# A minibinder for a TetR-type C-terminal domain from Streptococcus criceti

The target is the Transcriptional regulator TetR C-terminal Firmicutes type domain-containing protein from Streptococcus criceti.

Target sequence: MEEACRPVAKDLSHITPAENRLFLNNILHAVDHNRFIIHQLLTSQPASFSAAFHQMIVTTNLEGSHEHGLTIDPASIHIFSGAIVSFVNYWLLDTNLSLEKAQEKLFATIGNLRLT

Starting design, a minibinder: SISDLAEEIIEAMREGDEERAEELLDELEEEIEEMRDDSSSAFGSSAVIALEAIYVYLKELRKKRQ

Predicted complex (target, then binder):
Amino acid sequence: MEEACRPVAKDLSHITPAENRLFLNNILHAVDHNRFIIHQLLTSQPASFSAAFHQMIVTTNLEGSHEHGLTIDPASIHIFSGAIVSFVNYWLLDTNLSLEKAQEKLFATIGNLRLT
Amino acid sequence: SISDLAEEIIEAMREGDEERAEELLDELEEEIEEMRDDSSSAFGSSAVIALEAIYVYLKELRKKRQ
Repeated sequence: MEEACRPVAKDLSHITPAENRLFLNNILHAVDHNRFIIHQLLTSQPASFSAAFHQMIVTTNLEGSHEHGLTIDPASIHIFSGAIVSFVNYWLLDTNLSLEKAQEKLFATIGNLRLT
Repeated sequence: SISDLAEEIIEAMREGDEERAEELLDELEEEIEEMRDDSSSAFGSSAVIALEAIYVYLKELRKKRQ
């Protein structure tokens, strides 16, 4: 079995809060790195971009879980994805939170959501 | 550089330069694929998810406006 893809997830029957933390941190880091264009899309085309973002989170996780023998509950991933997209809208449009504070707040809110 | 490419794509579409917009979209996809290939874990996929959303959105926006 190839270990290069996951440090822990291949040996688990579910996704842990620590894995959720890394996933959430990486998404917010990418949003922050591309803040200018993402903010622009959220203000000019909020519904269309948010839908694309939501769909990418859902499809990437469902496809990735199948590749690693995990079964993600579809309702849970849709809720997880919706919360992430909603939080990004809030973070970029309504706050001046730093990346670190945004990562802490998002994880505190949804980091323990069970996806399997 | 992703942000710079996205701005150039929007500008090309505003000017009606569909050939330039398509070339720039291909460049954006290539940069995203290079970032995905540099990742060896599922968390690498999470790092590019937002970028892929930008790409898919811009590609769909071009089709709707043209």

Nothing here was measured in a lab: the structures are computed, and each effect is called from how a structure prediction model scores the interface.

## The N34 side and the F23–N26 corner

Trial 1 is I2L, near the start of the binder's helix 1. For this binder, I2L is predicted to hinder binding, so the starting design remains the parent. I2 has no lasting contact with the target in the parent, and with L2 the model no longer settles on a trustworthy placement of the binder. Leucine and isoleucine are alike in size and greasiness, and the contacts don't explain the loss.

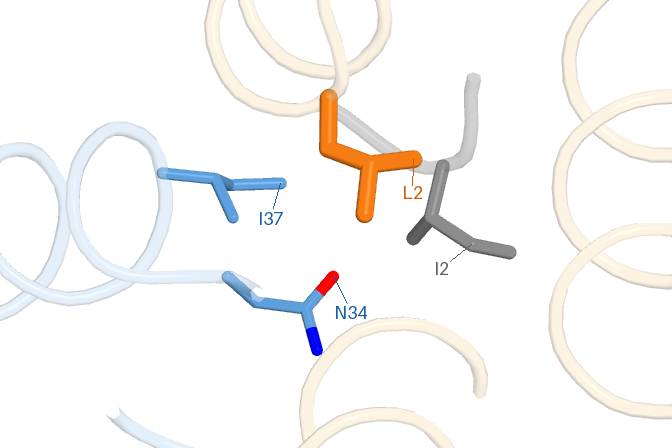
Close-up of I2L, with the old side chain in gray, the new one in orange and the target's N34 and I37 in blue. In every panel, a dashed line is a polar contact in that particular model; only those that persist from model to model count as bonds in the text.

Trial 2 is L51F, on the binder's helix 3. Per the model, binding after L51F moves downward relative to the parent, which is kept. L51 rests against the target's N34. The phenylalanine variant has no reliable predicted pose, so its new contacts can't be read. One possible reason is that the larger aromatic ring is harder to fit beside N34.

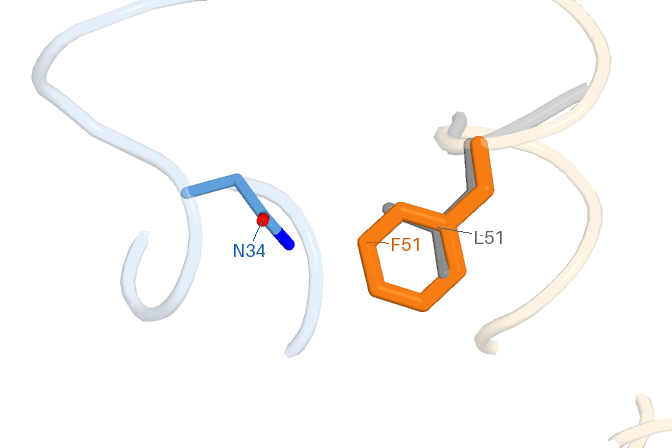
Close-up of L51F beside the target's N34.

Trial 3 is S46E, at the start of helix 3. Predicted binding to the target after S46E is reduced, tentatively, and the parent stands. S46 is a small residue doing two jobs: it lies against the target's F23 and hydrogen-bonds to the target's N26. With E46, the model can't place the binder with confidence. Glutamate is much larger than serine, and that added size may be what the site resists.

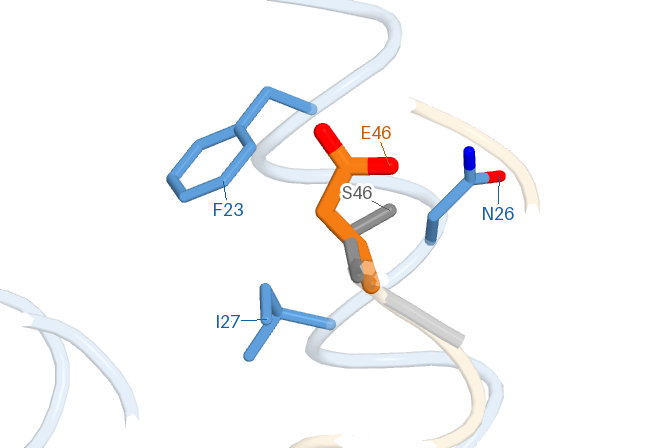
Close-up of S46E, with the target's F23, N26 and I27.

Trial 4 is S46W, at the same position. The S46W variant, modelled in complex with the target, is seemingly a weaker binder, and the parent is unchanged. The serine's contacts with F23 and N26 are again the ones at stake, and again no dependable pose replaces them. Tryptophan could in principle stack on the target's F23, but it is larger still, so size remains a plausible reason.

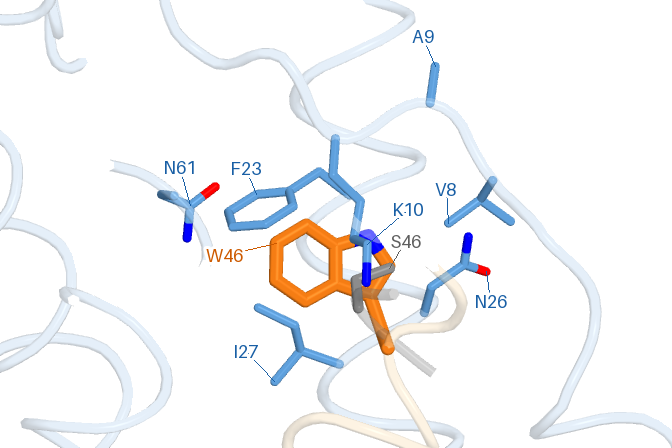
Close-up of S46W, with the target's F23, N26 and I27 among the residues around it.

## The F49–F53 patch and the start of helix 1

Trial 5 is A53L, midway along helix 3. For this binder, A53L is predicted to hinder binding, and the parent carries on. A53 sits against two aromatic target residues, F49 and F53. Leucine is greasy enough for such neighbors, yet its variant gives no firm pose. The likelier trouble is bulk: alanine's small side chain may be what lets the helix lie close here.

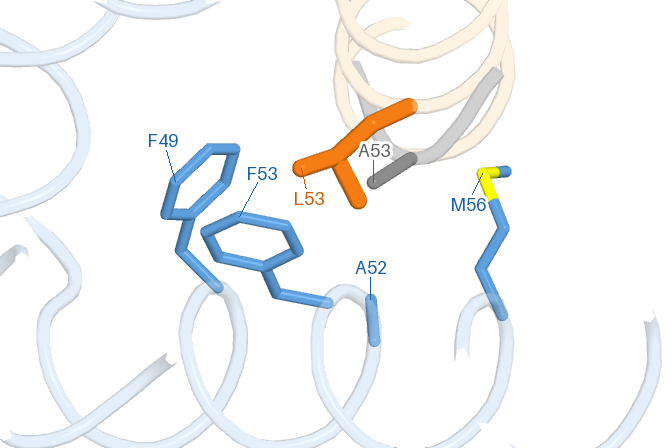
Close-up of A53L, with the target's F49, A52, F53 and M56.

Trial 6 is I2Y, back at the start of helix 1. Per the model, binding after I2Y moves downward relative to the parent, which is retained. As before, I2 makes no lasting contact that could be lost, and Y2 leaves the binder's placement uncertain. Tyrosine is bigger and more polar than isoleucine, but leucine is neither to any real degree and was also predicted to do worse, so the contacts leave this position unexplained.

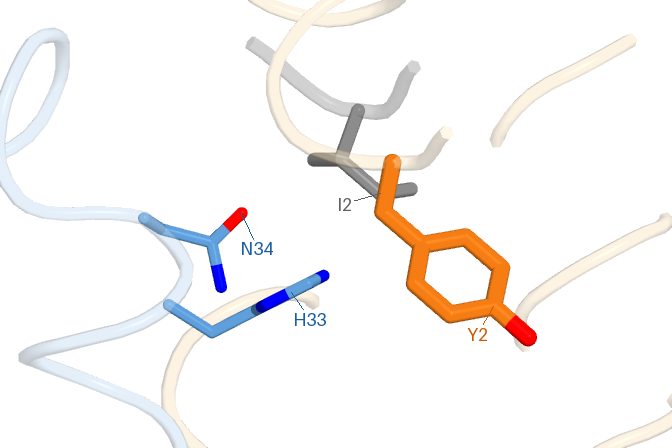
Close-up of I2Y, with the target's H33 and N34.

Trial 7 is S3Q, one residue further along. Predicted binding to the target after S3Q is improved, tentatively, and the S3Q design becomes the new parent. S3 only grazes the target's N34 and I37, whereas Q3 lies firmly against both. A probable reason is reach: glutamine is longer than serine, and it stays polar and uncharged beside N34.

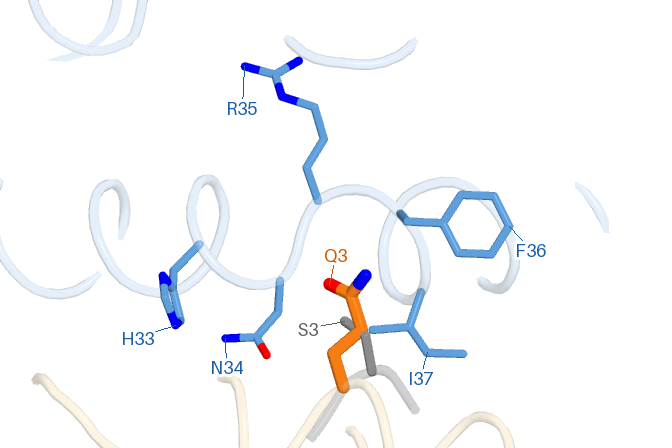
Close-up of S3Q, with the target's N34, R35, F36 and I37 among the residues drawn.

Trial 8 is A53W, in the Q3 parent. The A53W variant, modelled in complex with the target, is seemingly a much weaker binder, and the parent holds. A53 now touches the target's M56 as well as F49 and F53. Tryptophan should suit aromatic company, but no credible pose comes out. As with leucine here, excess size is the reading that fits.

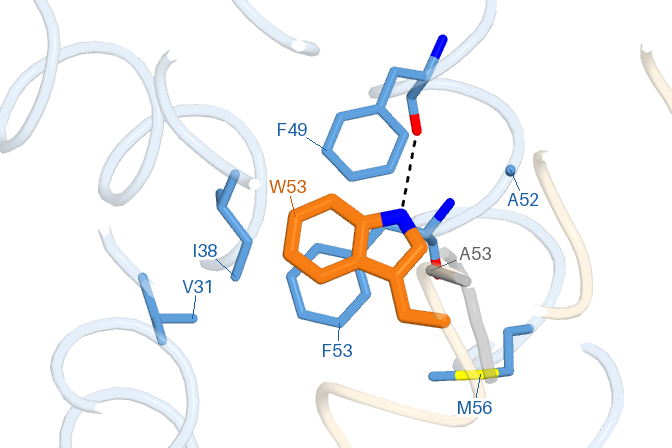
Close-up of A53W, with the target's F49, F53 and M56 among the residues drawn.

Trial 9 is S46M, at the F23–N26 corner. For this binder, S46M is predicted to hinder binding by a large margin, and the parent stays in place. S46 still lies on the target's F23 and hydrogen-bonds to N26, and with M46 the model loses its confident placement. Methionine is flexible and greasy, unlike glutamate, and less bulky than tryptophan, but all three are larger than serine.

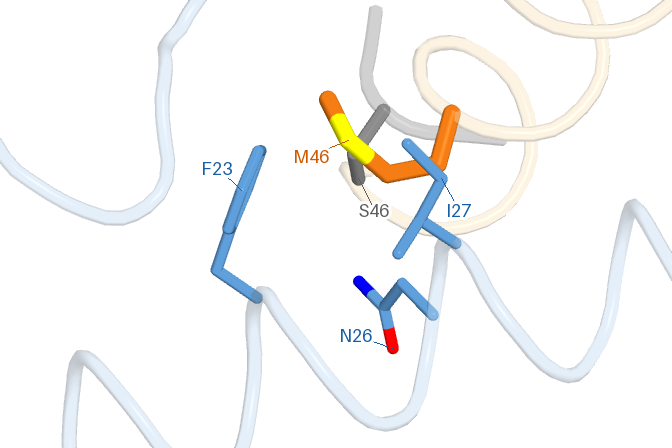
Close-up of S46M, with the target's F23, N26 and I27.

## Helix 1 over F36 and I37

Trial 10 is E7F, on helix 1. Per the model, binding after E7F moves strongly upward relative to the parent, and the E7F design takes over as parent, with Q3 kept. E7 rests on the target's F36, while F7 covers both F36 and I37. An aromatic, uncharged side chain probably suits these two greasy residues better than a negative charge does. Elsewhere the changes are mixed: the binder's V56 gains the target's M56, while I49 loses F53 and A53 loses M56.

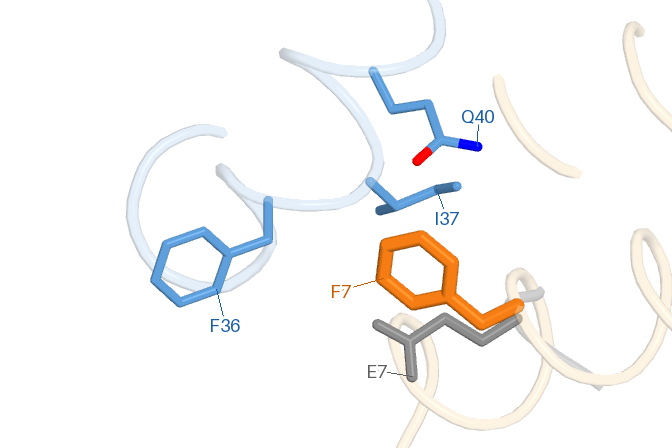
Close-up of E7F, with the target's F36, I37 and Q40.

Trial 11 is I10H, one helical turn further on. Predicted binding to the target after I10H is greatly reduced, tentatively, and the parent is kept. I10 makes only marginal contact with the target's I37, Q40 and L41, and H10 yields no pose worth trusting. Histidine is more polar than isoleucine, which may suit I37 and L41 poorly, though such slight contacts hardly account for so large a drop.

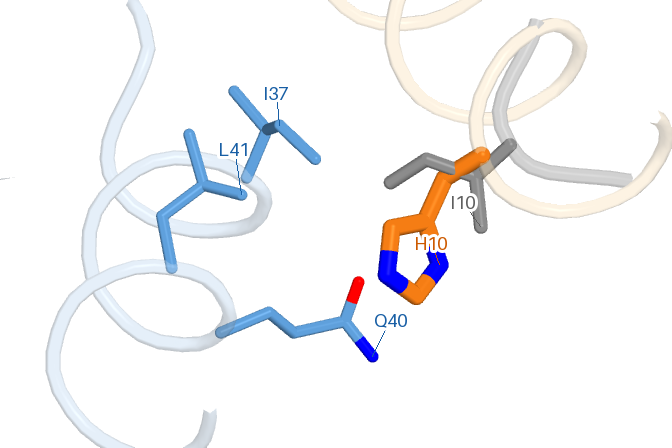
Close-up of I10H, with the target's I37, Q40 and L41.

Trial 12 combines Q3K on helix 1 with I49V on helix 3. The Q3K and I49V variant, modelled in complex with the target, is seemingly a much weaker binder, so the parent stays. Q3 is well tied in: its backbone hydrogen-bonds to the target's N34, its side chain hydrogen-bonds to the backbone of R35, F36 and I37, and it lies against N34, F36 and I37. I49 sits among the target's F23, M56, I57 and T60. Neither replacement has a confident pose. Lysine brings a positive charge and valine is smaller than isoleucine; either could hurt, and this trial can't say which does.

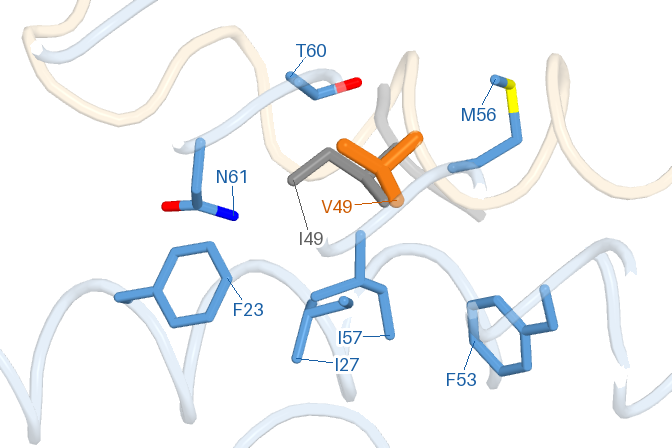
Close-up of I49V, with the target's F23, M56, I57 and T60 among the residues drawn.

## The far end of helix 3, at Q45 and S48

Trial 13 combines E52N and Y57H, both on helix 3. For this binder, E52N with Y57H is predicted to be binding-neutral, and the parent is not replaced. N52 keeps the glutamate's contact with the target's M56. H57 keeps the tyrosine's contacts with L41, Q45, S48 and F49 and adds a hydrogen bond to S48. Elsewhere, the binder's I49 regains F53, but F43 gives up I15 and E19. These gains and losses may roughly cancel.

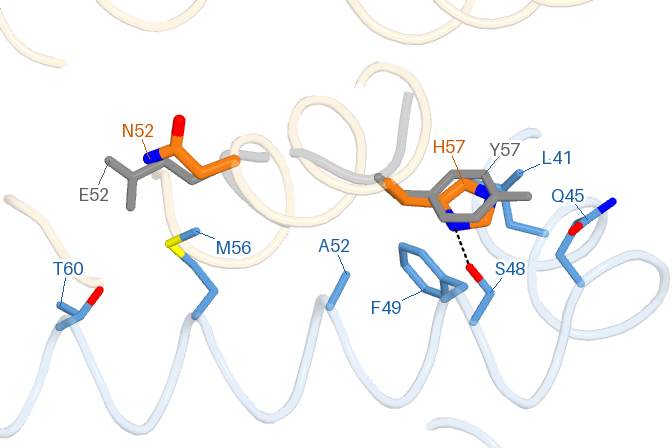
Close-up of Y57H and E52N, with the target's L41, Q45, S48, F49 and M56 among the residues drawn.

Trial 14 combines Y57H with L61Q, one turn beyond it. Per the model, binding after Y57H and L61Q moves upward relative to the parent, and this design becomes the new parent. H57 again keeps the tyrosine's contacts and now hydrogen-bonds to both Q45 and S48. L61 has no lasting contact with the target, whereas Q61 lies against Q45 and hydrogen-bonds to Q45 and S48. Polar side chains plausibly suit these polar target residues. The binder's V56 loses M56. Neither mutation was tried alone, so the credit stays shared.

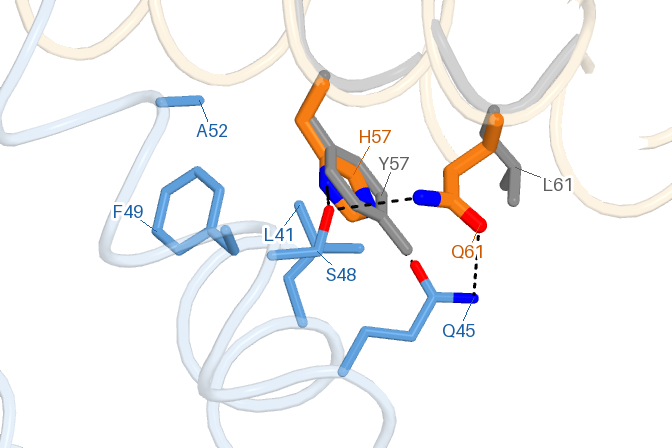
Close-up of Y57H and L61Q, with the target's L41, Q45, S48 and F49 among the residues drawn.

## N34 and the loop before helix 3

Trial 15 is L51F, now in the improved parent. Predicted binding to the target after L51F is reduced, tentatively, and the parent remains. L51 only skims the target's N34 here, while F51 makes fuller contact with it. The binder's F43 loses E19. A closer contact at N34 thus comes with a worse prediction, and the contacts don't settle why.

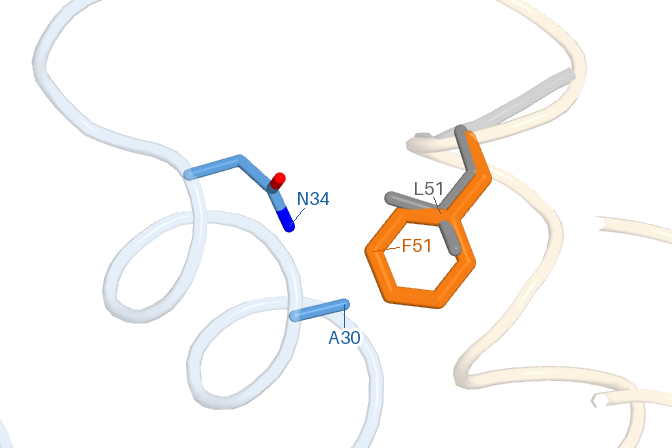
Close-up of L51F, with the target's A30 and N34.

Trial 16 is A42E, in the loop leading into helix 3. The A42E variant, modelled in complex with the target, is seemingly no different as a binder, and the parent is kept. A42 rests on the target's H68; E42 leaves it and comes only marginally near D11 and N26. Nearby, the binder's S45 gains L12 and S46 gains hydrogen bonds to D11 from both backbone and side chain, while F43 loses E19. The exchange may simply balance out.

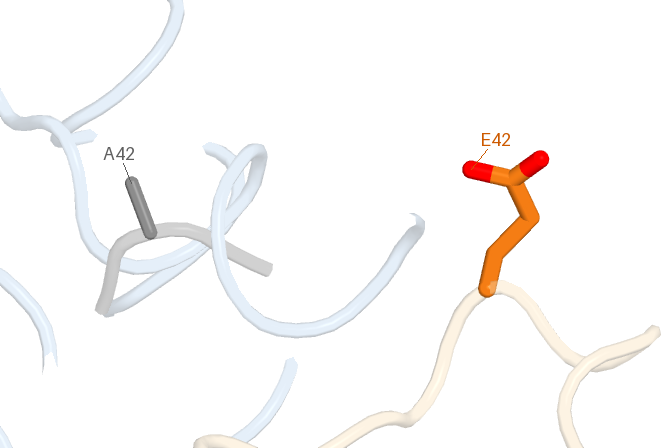
Close-up of A42E, with the old binder laid onto the new pose and no target residue near enough to be drawn.

Trial 17 combines R14Q, on helix 1, with A42E. For this binder, R14Q with A42E is predicted to be binding-neutral, and the parent stays. Position 14 has no lasting contact with the target before or after. E42 again gives up H68, this time without a lasting contact in return. S46 gains a hydrogen bond to D11, and F43 loses E19. With little lost or gained, a flat result is unsurprising.

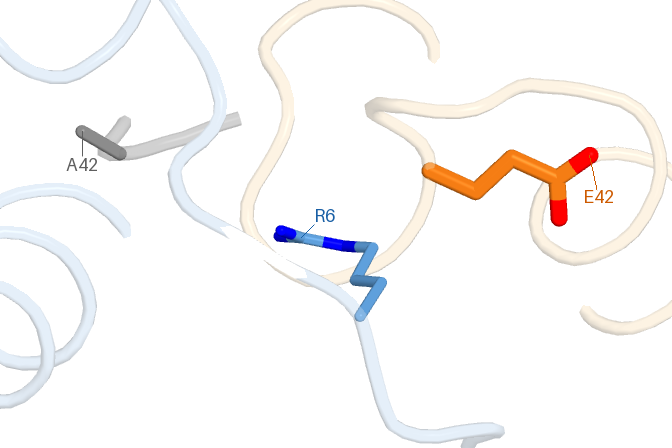
Close-up of A42E in the R14Q and A42E variant, with the old binder laid onto the new pose and the target's R6 drawn.

## The whole interface

The best design is the parent from trial 14, which carries S3Q, E7F, Y57H and L61Q. It is predicted to bind far better than the starting design, and its modelled interface is confident.

Final design: SIQDLAFEIIEAMREGDEERAEELLDELEEEIEEMRDDSSSAFGSSAVIALEAIYVHLKEQRKKRQ

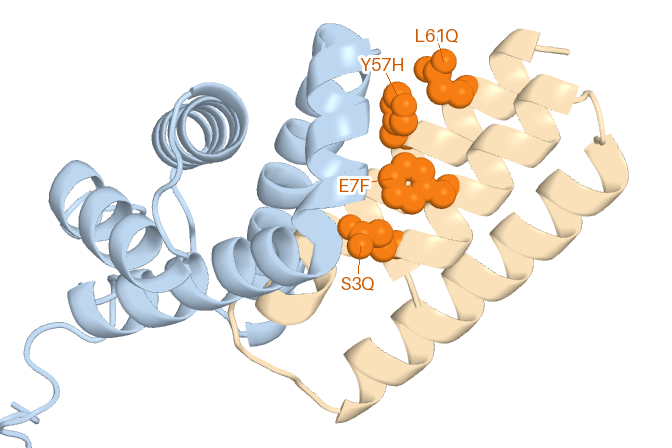
The whole final complex, with the target in pale blue, the binder in pale orange and the side chains that differ from the start as orange spheres.

## What this target wants from a binder

The predictions favor two binder helices that each bring a different chemistry. On helix 1, they favor an aromatic residue at position 7, over the target's F36 and I37, and a long, uncharged polar one at position 3, beside N34. Lysine at position 3 looks risky, but it was tried only together with I49V. Isoleucine is best left at positions 2 and 10, though the contacts explain neither case well.

On helix 3, small residues matter most. Serine at 46, by F23 and N26, and alanine at 53, by F49 and F53, were each predicted to be better than every larger replacement tried. Leucine at 51 was twice predicted to be better than phenylalanine. Isoleucine at 49 fills a greasy site and is worth keeping, with the same doubt as lysine at 3.

At the far end of helix 3, the predictions favor histidine at 57 with glutamine at 61, facing Q45 and S48, as a pair whose shares are unknown. Position 42 appears tolerant, since glutamate there changed little. What to avoid, above all, is adding bulk where helix 3 lies close to the target, even when the new side chain seems to match its neighbors.